Docking a small helical binder onto a loop-rich site of a CoA-binding domain-containing protein from Fungi incertae sedis

Some binding sites offer one deep greasy pocket; this one does not. The target, a CoA-binding domain-containing protein from Fungi incertae sedis, presents scattered nonpolar side chains, several prolines, a few charged residues, and loops whose backbone polar groups lie exposed. A binder has to cover the nonpolar surface while giving the charges and the open backbone suitable partners. The binder here is a helical miniprotein of 64 residues, changed by a few residues at a time, with each mutant built on the best design so far, called the working design. All structures and outcomes described here are computed, and none has been measured.

Target sequence: MASQTALLIREFFSSAEQKFAVVGASADRKKFGNLVLRWYQANGYPAVIAVNPKETTIESLPSVANLSSLPGKPSDYHVSIITPPTITQSVLEEAHKNGIRRVWLQPGAESPAALEYANSNGIKIIAGGPCVLENGIPSAQL

Starting binder sequence: ESLEEILKKYGFDIEMVKRLIKIKKKLIGSGEAKELLDEAYEKIKKNMNKSPEEMAFFIWDLLI

Folding the sequences together gives this model.
């Protein structure tokens, strides 16, 4: 249990140069979508990209409408997903279409369908409890 | 219909929601889980006339 999850978390952060995006990012500083985005900023990943079609910037970071609009190669990104469980599979389908291989479902975002989709399509998925705010690895500790 | 039953209908786990409220309380000083859940339940009951997807986002925006 802990060792497999710990390995997935370690691999999610892989290096200080790893690119990250937050699907479900929010401009509301009381929402987890904002707290997670700011966690990346504060912990050594200042190039994190927000994914929220209703905003062009959040917390002075770029916000793009979808995963295909990520700067550079979308496939280079590891993605935190903070969406209602009923939406999460469609986000994983978009991630797969864009070659994204590693995702982190924040607590509350998972569904059995999303987990089955990720496993069937070779997406390495963190789910079932780990939260970036508690379990994320600051880049200084890599 | 209880809050837990409504939450489950839209894919939410009440114990996970309670955990997230506690995390948020630690980080930004938000309120106690019971009070926030009771308040959310009243708002949810007054807004049940939505599509399933709209309800999922509505609940998400209240609690997450």

In the starting model, helix 2 of the binder lies along the target's Phe32, Pro107 and Leu133. Its Arg19 forms a salt bridge with the target's Glu134 and a side-chain hydrogen bond to the backbone of Gly129, while its Lys24 side chain bonds to the backbone of Lys30. From helix 4, the binder's Trp60 spreads over the target's Ile82, Thr83, Pro84, Pro85, Gly108 and Ala109. Nearby, Phe57 touches Pro84 and Ile87, and the backbone of Asp61 bonds to Lys31.

The first mutant carries L20Q, in the middle of helix 2, and predicted binding is stronger. Leu20 lies against the target's Phe32 and Pro107. Gln20 keeps both contacts, and its side chain adds a hydrogen bond to the backbone of Pro107. The gain probably comes from giving an exposed polar backbone group a partner. L20Q enters the working design.

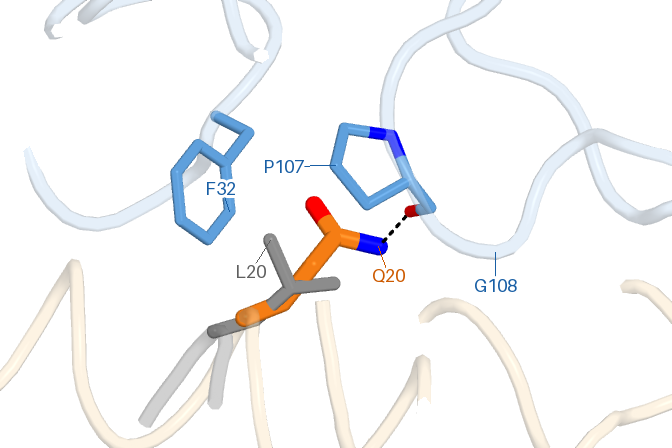
Close-up of L20Q, with the old side chain in gray, the new one in orange, and the target's Phe32, Pro107 and Gly108 in blue. The close-ups each come from a single predicted structure, whose polar contacts are dashed; the text follows the consensus of the predictions, so the two can differ.

The next mutant, Q20L/D61N, returns leucine to helix 2 and neutralizes an acid on helix 4; computed binding goes down. Leu20 still touches the target's Phe32 and Pro107 but gives up the hydrogen bond to the Pro107 backbone. Asp61 has only marginal contact with the target's Lys31 in the working design, whereas Asn61 makes a backbone hydrogen bond to it. The loss at position 20 is the likelier cause, since leucine cannot replace glutamine's polar contact, but the pair does not separate the two effects. The working design stays as it was.

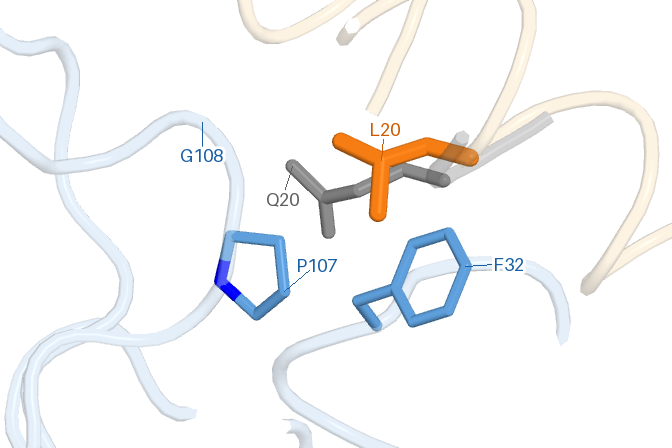
Close-up of Q20L, with the target's Phe32, Pro107 and Gly108.

K26R/A56I changes a charged residue on helix 2 and a small one on helix 4, and the modelled interaction gets weaker. Arg26 preserves the salt bridge that Lys26 makes with the target's Glu134. Ala56 only grazes Pro84 and Thr86, while the bulkier Ile56 settles against Pro85 and Thr86. Elsewhere, the binder's Glu53 loses its contact with the target's Ile87. The contacts at the mutated positions do not explain the decline, and neither mutation is kept.

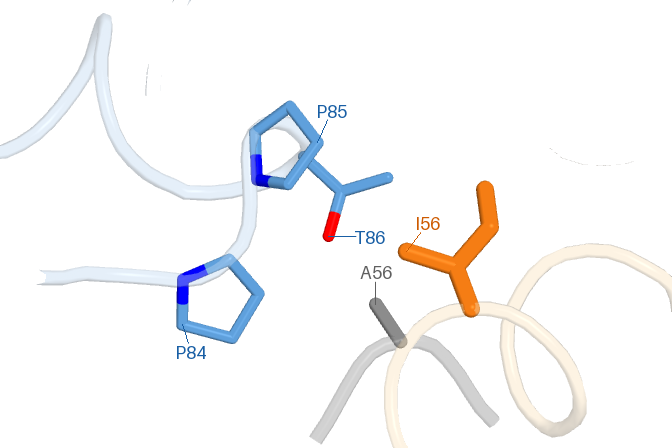
Close-up of A56I, with the target's Pro84, Pro85 and Thr86.

W60I/D61W alters two neighbors on helix 4, and it is predicted to weaken binding greatly. Trp60 covers six target residues; Ile60 keeps only Gly108. Trp61 gains a backbone hydrogen bond to the target's Lys31, but the whole binder shifts in the model, and Phe12 and Glu53 lose their contacts with Pro85 and Ile87. A plausible reason is that isoleucine is too small to cover the surface that tryptophan covers, though Trp61 may contribute to the shift. The working design is unchanged.

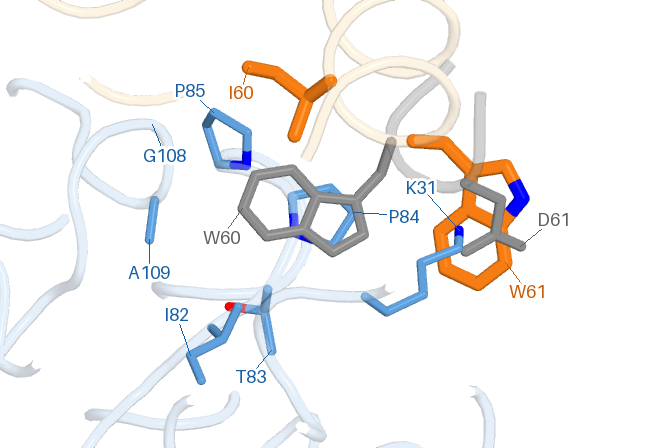
Close-up of W60I/D61W, with the target's Lys31, Ile82, Thr83, Pro84, Pro85, Gly108 and Ala109.

R19K/K24I/A56V brings two changes on helix 2 and one on helix 4, and computed binding goes down sharply. Lys19 retains the salt bridge with the target's Glu134 but not the side-chain hydrogen bond to the Gly129 backbone. Ile24 still touches Phe32, yet it loses the bond that Lys24 makes to the Lys30 backbone. Val56 rests against Thr86, where Ala56 has only slight contact. The likely cost is polar, because isoleucine has no side-chain group that can hydrogen bond, but the three effects cannot be told apart. None of these mutations is carried forward.

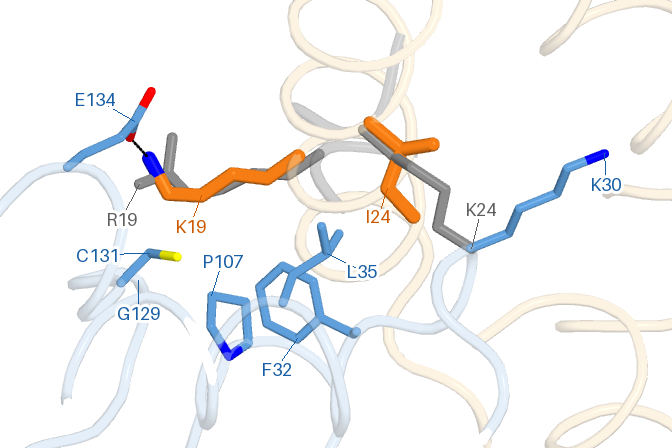
Close-up of R19K/K24I, with the target's Lys30, Phe32, Leu35, Pro107, Gly129, Cys131 and Glu134.

Q20L/K24Y, both on helix 2, is predicted to destabilize the complex by a wide margin. Leu20 again touches Phe32 and Pro107 without the hydrogen bond to the Pro107 backbone. Tyr24 keeps the side-chain bond to the Lys30 backbone and touches Lys30, Phe32 and Leu35, more of the target than Lys24 reaches. The binder's Phe12 and Glu53 lose their contacts with Pro85 and Ile87. The lost bond at position 20 may contribute, but the contacts do not account for so large a drop. The working design still has Gln20 and Lys24.

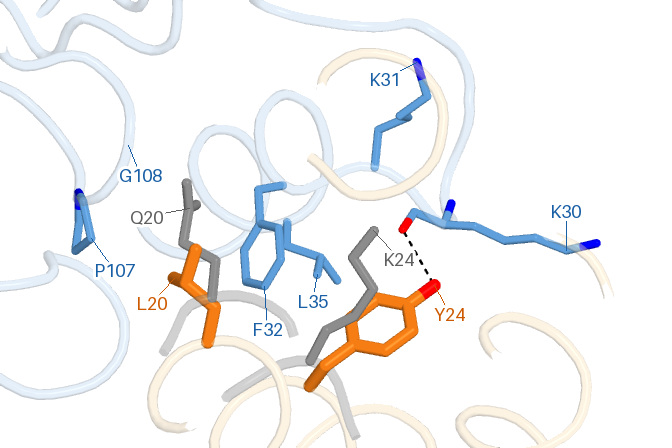
Close-up of K24Y/Q20L, with the target's Lys30, Lys31, Phe32, Leu35, Pro107 and Gly108.

F57V trims an aromatic residue on helix 4, and predicted binding is essentially unchanged. Phe57 touches the target's Pro84 and Ile87; Val57 keeps only Pro84. On helix 2, Leu27 moves from Leu133 to Leu35, and Leu36 on helix 3 gains contact with Lys30. These gains may offset the lost contacts. With no clear improvement, F57V is not adopted.

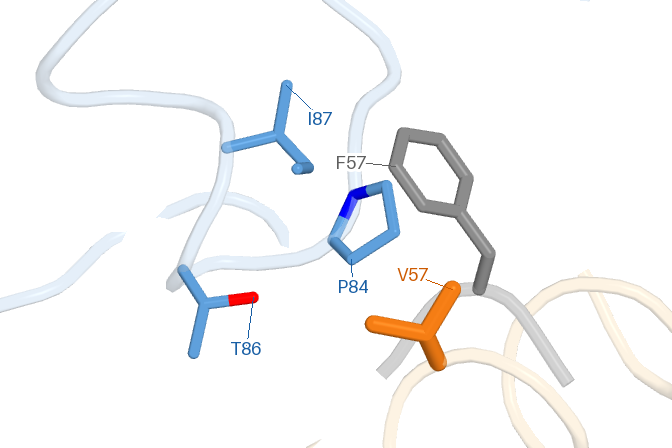
Close-up of F57V, with the target's Pro84, Thr86 and Ile87.

I28E/E53W/W60I changes one residue on helix 2 and two on helix 4, and the modelled interaction gets much weaker. Ile28 touches the target's Lys30, but Glu28 makes no lasting contact. Trp53 stays against Ile87, as Glu53 does. Ile60 holds on to Ile82, Thr83 and Pro84 but loses Pro85, Gly108 and Ala109. The smaller side chain at position 60 probably leaves nonpolar surface uncovered, though the share owed to each mutation is unknown. All three are set aside.

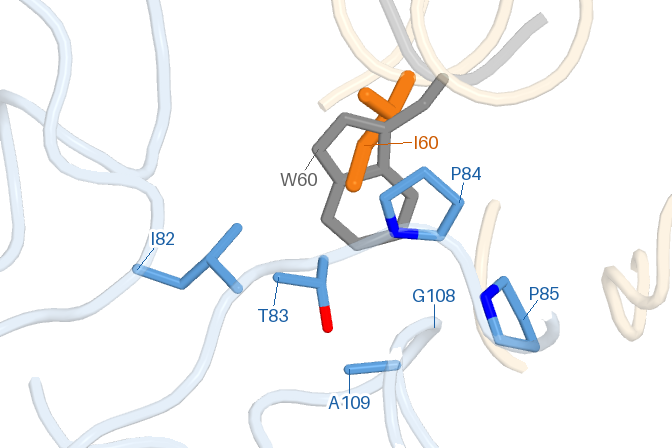
Close-up of W60I, with the target's Ile82, Thr83, Pro84, Pro85, Gly108 and Ala109.

F12A/K24L/W60N touches the loop before helix 2, helix 2 itself and helix 4, and predicted binding is far weaker. In the working design, Phe12 meets the target's Pro85, Lys24 bonds to the Lys30 backbone, and Trp60 makes its broad contact. For the mutant, the model does not settle on a reliable placement, so no new contacts can be compared. Replacing two aromatic residues with small ones may remove too much nonpolar contact. The working design remains in place.

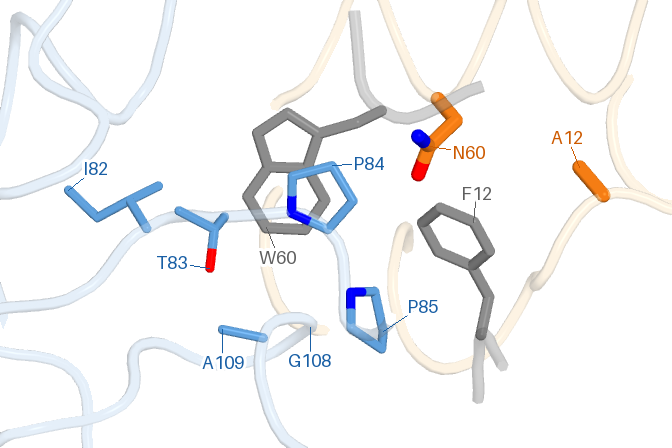
Close-up of W60N/F12A, with the target's Ile82, Thr83, Pro84, Pro85, Gly108 and Ala109.

A33V enlarges a residue on helix 3, and computed binding holds level. Neither Ala33 nor Val33 has a lasting contact with the target, which fits the flat result. The mutation is not kept.

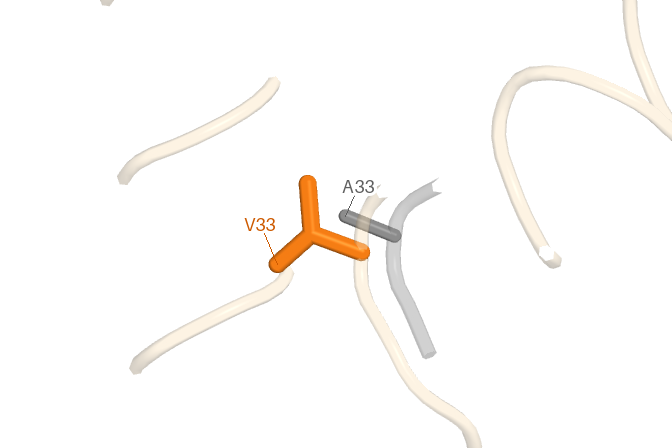
Close-up of A33V, with no target residue near enough to be drawn.

F12L/Q20M/L27V exchanges one loop residue and two on helix 2, and it is predicted to strengthen binding. Leu12 keeps Phe12's contact with the target's Pro85. Met20 stays against Phe32 and Pro107 but gives up the side-chain bond to the Pro107 backbone. Val27 touches Leu35, where Leu27 touches Leu133. The binder's Glu32, on helix 3, now forms a salt bridge with the target's Lys30, and this pairing of opposite charges may help offset the lost bond. The credit belongs to the trio, and all three mutations enter the working design.

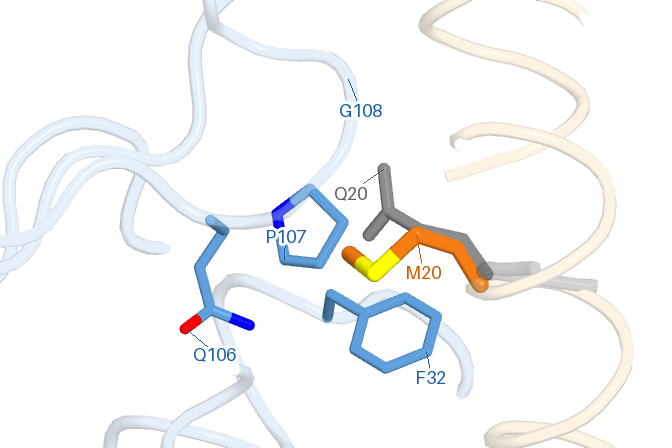
Close-up of Q20M, with the target's Phe32, Gln106, Pro107 and Gly108.

V27L reverses one of those changes, and predicted binding stays about the same. Leu27 returns from the target's Leu35 to Leu133. Leu12 gains Gly108 and Ile28 gains Lys30, while Met16 loses Gly128 and Arg19 no longer rests against Pro107 or Gly129. Both side chains are nonpolar and find a nonpolar partner, which may be why the choice matters little. The working design keeps Val27.

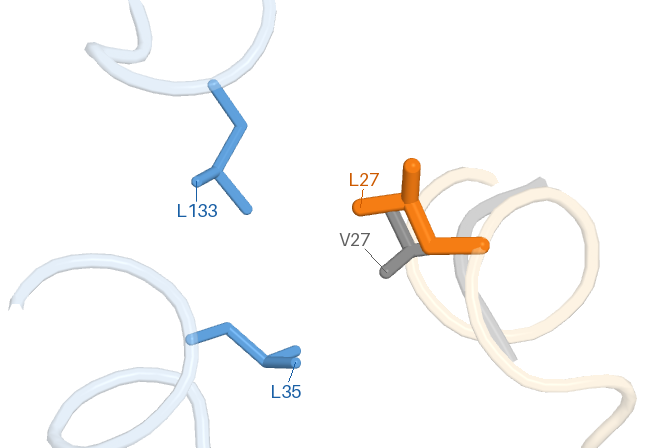
Close-up of V27L, with the target's Leu35 and Leu133.

R19P places a proline within helix 2, and it is predicted to destabilize the complex severely. Arg19 pairs with the target's Glu134, bonds through its side chain to the Gly129 backbone, and touches Pro107. Pro19 makes no lasting contact. Proline has no charge to offer Glu134 and tends to disrupt helices, so the loss is easy to rationalize. Arg19 stays.

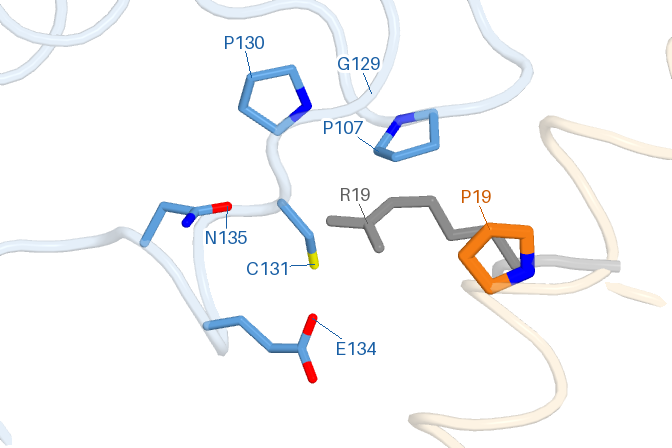
Close-up of R19P, with the target's Pro107, Gly129, Pro130, Cys131, Glu134 and Asn135.

A33V/F57V joins a helix 3 mutation to one on helix 4, and predicted binding is stronger. Val33 still has no lasting contact with the target, and Val57 keeps Pro84 while losing Ile87. The binder's Trp60 gains a side-chain hydrogen bond to the Gly108 backbone, and Ile28 gains contact with Lys30, although Leu12 loses Pro85. The new Trp60 bond may help. Each mutation alone had little effect in an earlier working design, so the benefit can be assigned only to the pair in its present setting. Both are carried forward.

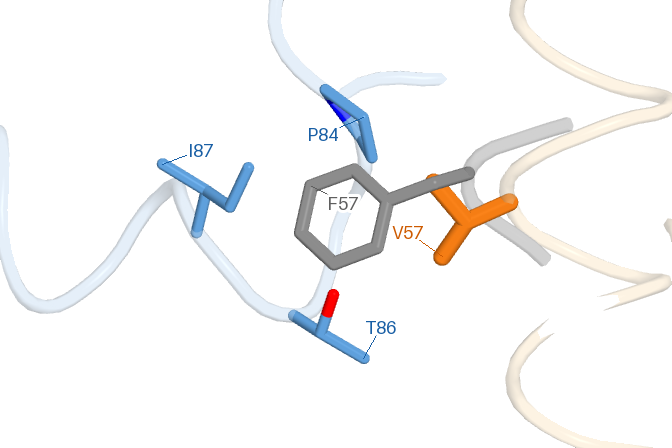
Close-up of F57V, with the target's Pro84, Thr86 and Ile87.

W60D puts a short acid at the center of the helix 4 contact, and the modelled interaction gets weaker. Trp60 covers the target's Ile82, Thr83, Pro84 and Gly108 and bonds to the Gly108 backbone; Asp60 only brushes Pro84. Val57 also loses Pro84. A small charged side chain is probably a poor match for this largely nonpolar patch. Trp60 is retained.

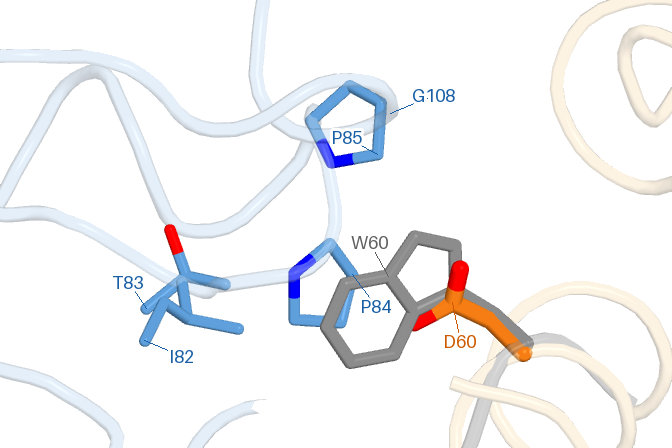
Close-up of W60D, with the target's Ile82, Thr83, Pro84, Pro85 and Gly108.

K24R/V27K/E35H alters two residues on helix 2 and one on helix 3, and computed binding goes down. Arg24 still touches the target's Phe32 but loses both its contact with Lys30 and the side-chain bond to that residue's backbone. Lys27 lies against Leu133 instead of Leu35. Glu35 has a salt bridge with Lys30, whereas His35 has no lasting contact. Losing the acid that pairs with Lys30 may well matter, but the three mutations are not separated. The working design does not change.

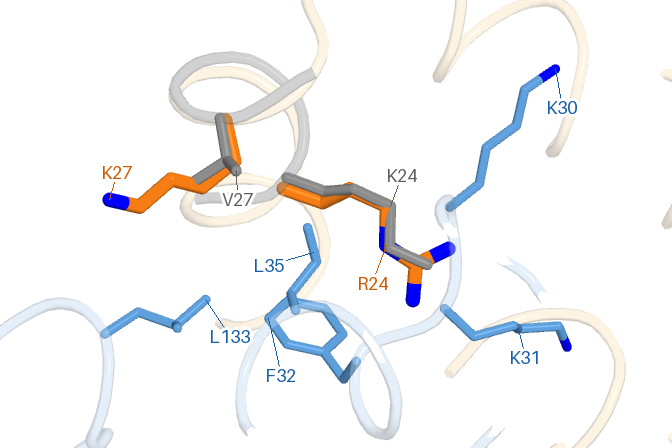
Close-up of K24R/V27K, with the target's Lys30, Lys31, Phe32, Leu35 and Leu133.

M16T/I23L/K24E makes three changes along helix 2, and predicted binding is much weaker. Thr16 keeps the target's Pro107 but loses Gly108. Ile23 touches Phe32, Cys131, Leu133 and Glu134; Leu23 keeps only Glu134. Glu24 bonds through its side chain to the Phe32 backbone instead of that of Lys30. Glu32 loses its salt bridge with Lys30, and Trp60 its bond to Gly108. The broad loss of nonpolar contact around position 23 is a likely contributor, though not an isolated one. These mutations are not adopted.

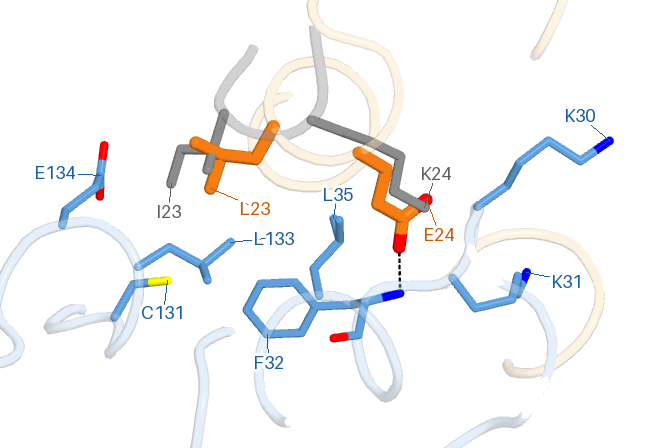
Close-up of K24E/I23L, with the target's Lys30, Lys31, Phe32, Leu35, Cys131, Leu133 and Glu134.

The best design overall is therefore the one completed by A33V/F57V. It differs from the start by F12L, L20M, L27V, A33V and F57V, and its predicted binding is far stronger than the starting design's.

Final binder sequence: ESLEEILKKYGLDIEMVKRMIKIKKKVIGSGEVKELLDEAYEKIKKNMNKSPEEMAVFIWDLLI

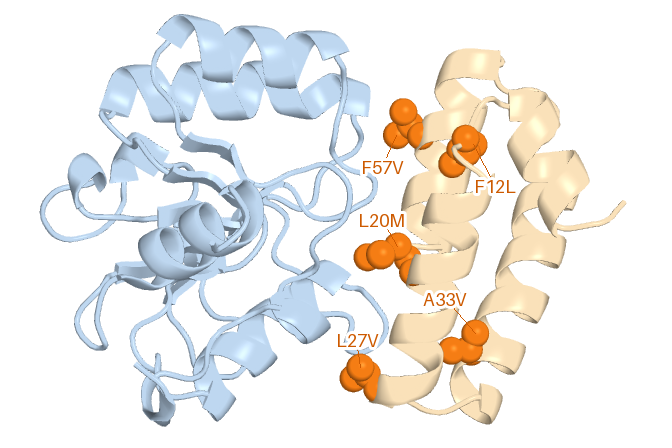
The whole final complex, with the target in pale blue, the binder in pale orange, and the side chains that differ from the start as orange spheres.

What does this target want from a binder? The predictions favor a large aromatic residue at position 60, to cover Ile82, Thr83, Pro84 and Gly108. Aspartate alone weakens predicted binding there, and isoleucine and asparagine appear only in mutants that fare far worse. They also favor arginine at position 19, facing Glu134 and the Gly129 backbone; proline is strongly disfavored, and lysine appears only in a poor combination.

Lysine at position 24 looks well suited to the Lys30 backbone and Phe32. Isoleucine, tyrosine, leucine, arginine and glutamate all accompany weaker predictions, but always alongside other mutations. Position 20 favors glutamine over leucine, and methionine also serves within a successful trio. Position 27 accepts valine or leucine, while lysine there is found only in a weaker triple. Valine at position 57 is tolerated alone and favorable together with Val33.

Met16 and Ile23 supply nonpolar contact, and Glu32 and Glu35 offer negative charge to Lys30, though no mutant tests any of these four alone. The predictions advise against small or charged replacements for Trp60, proline within helix 2, and the loss of the polar and charged partners that serve Gly129, Lys30 and Glu134.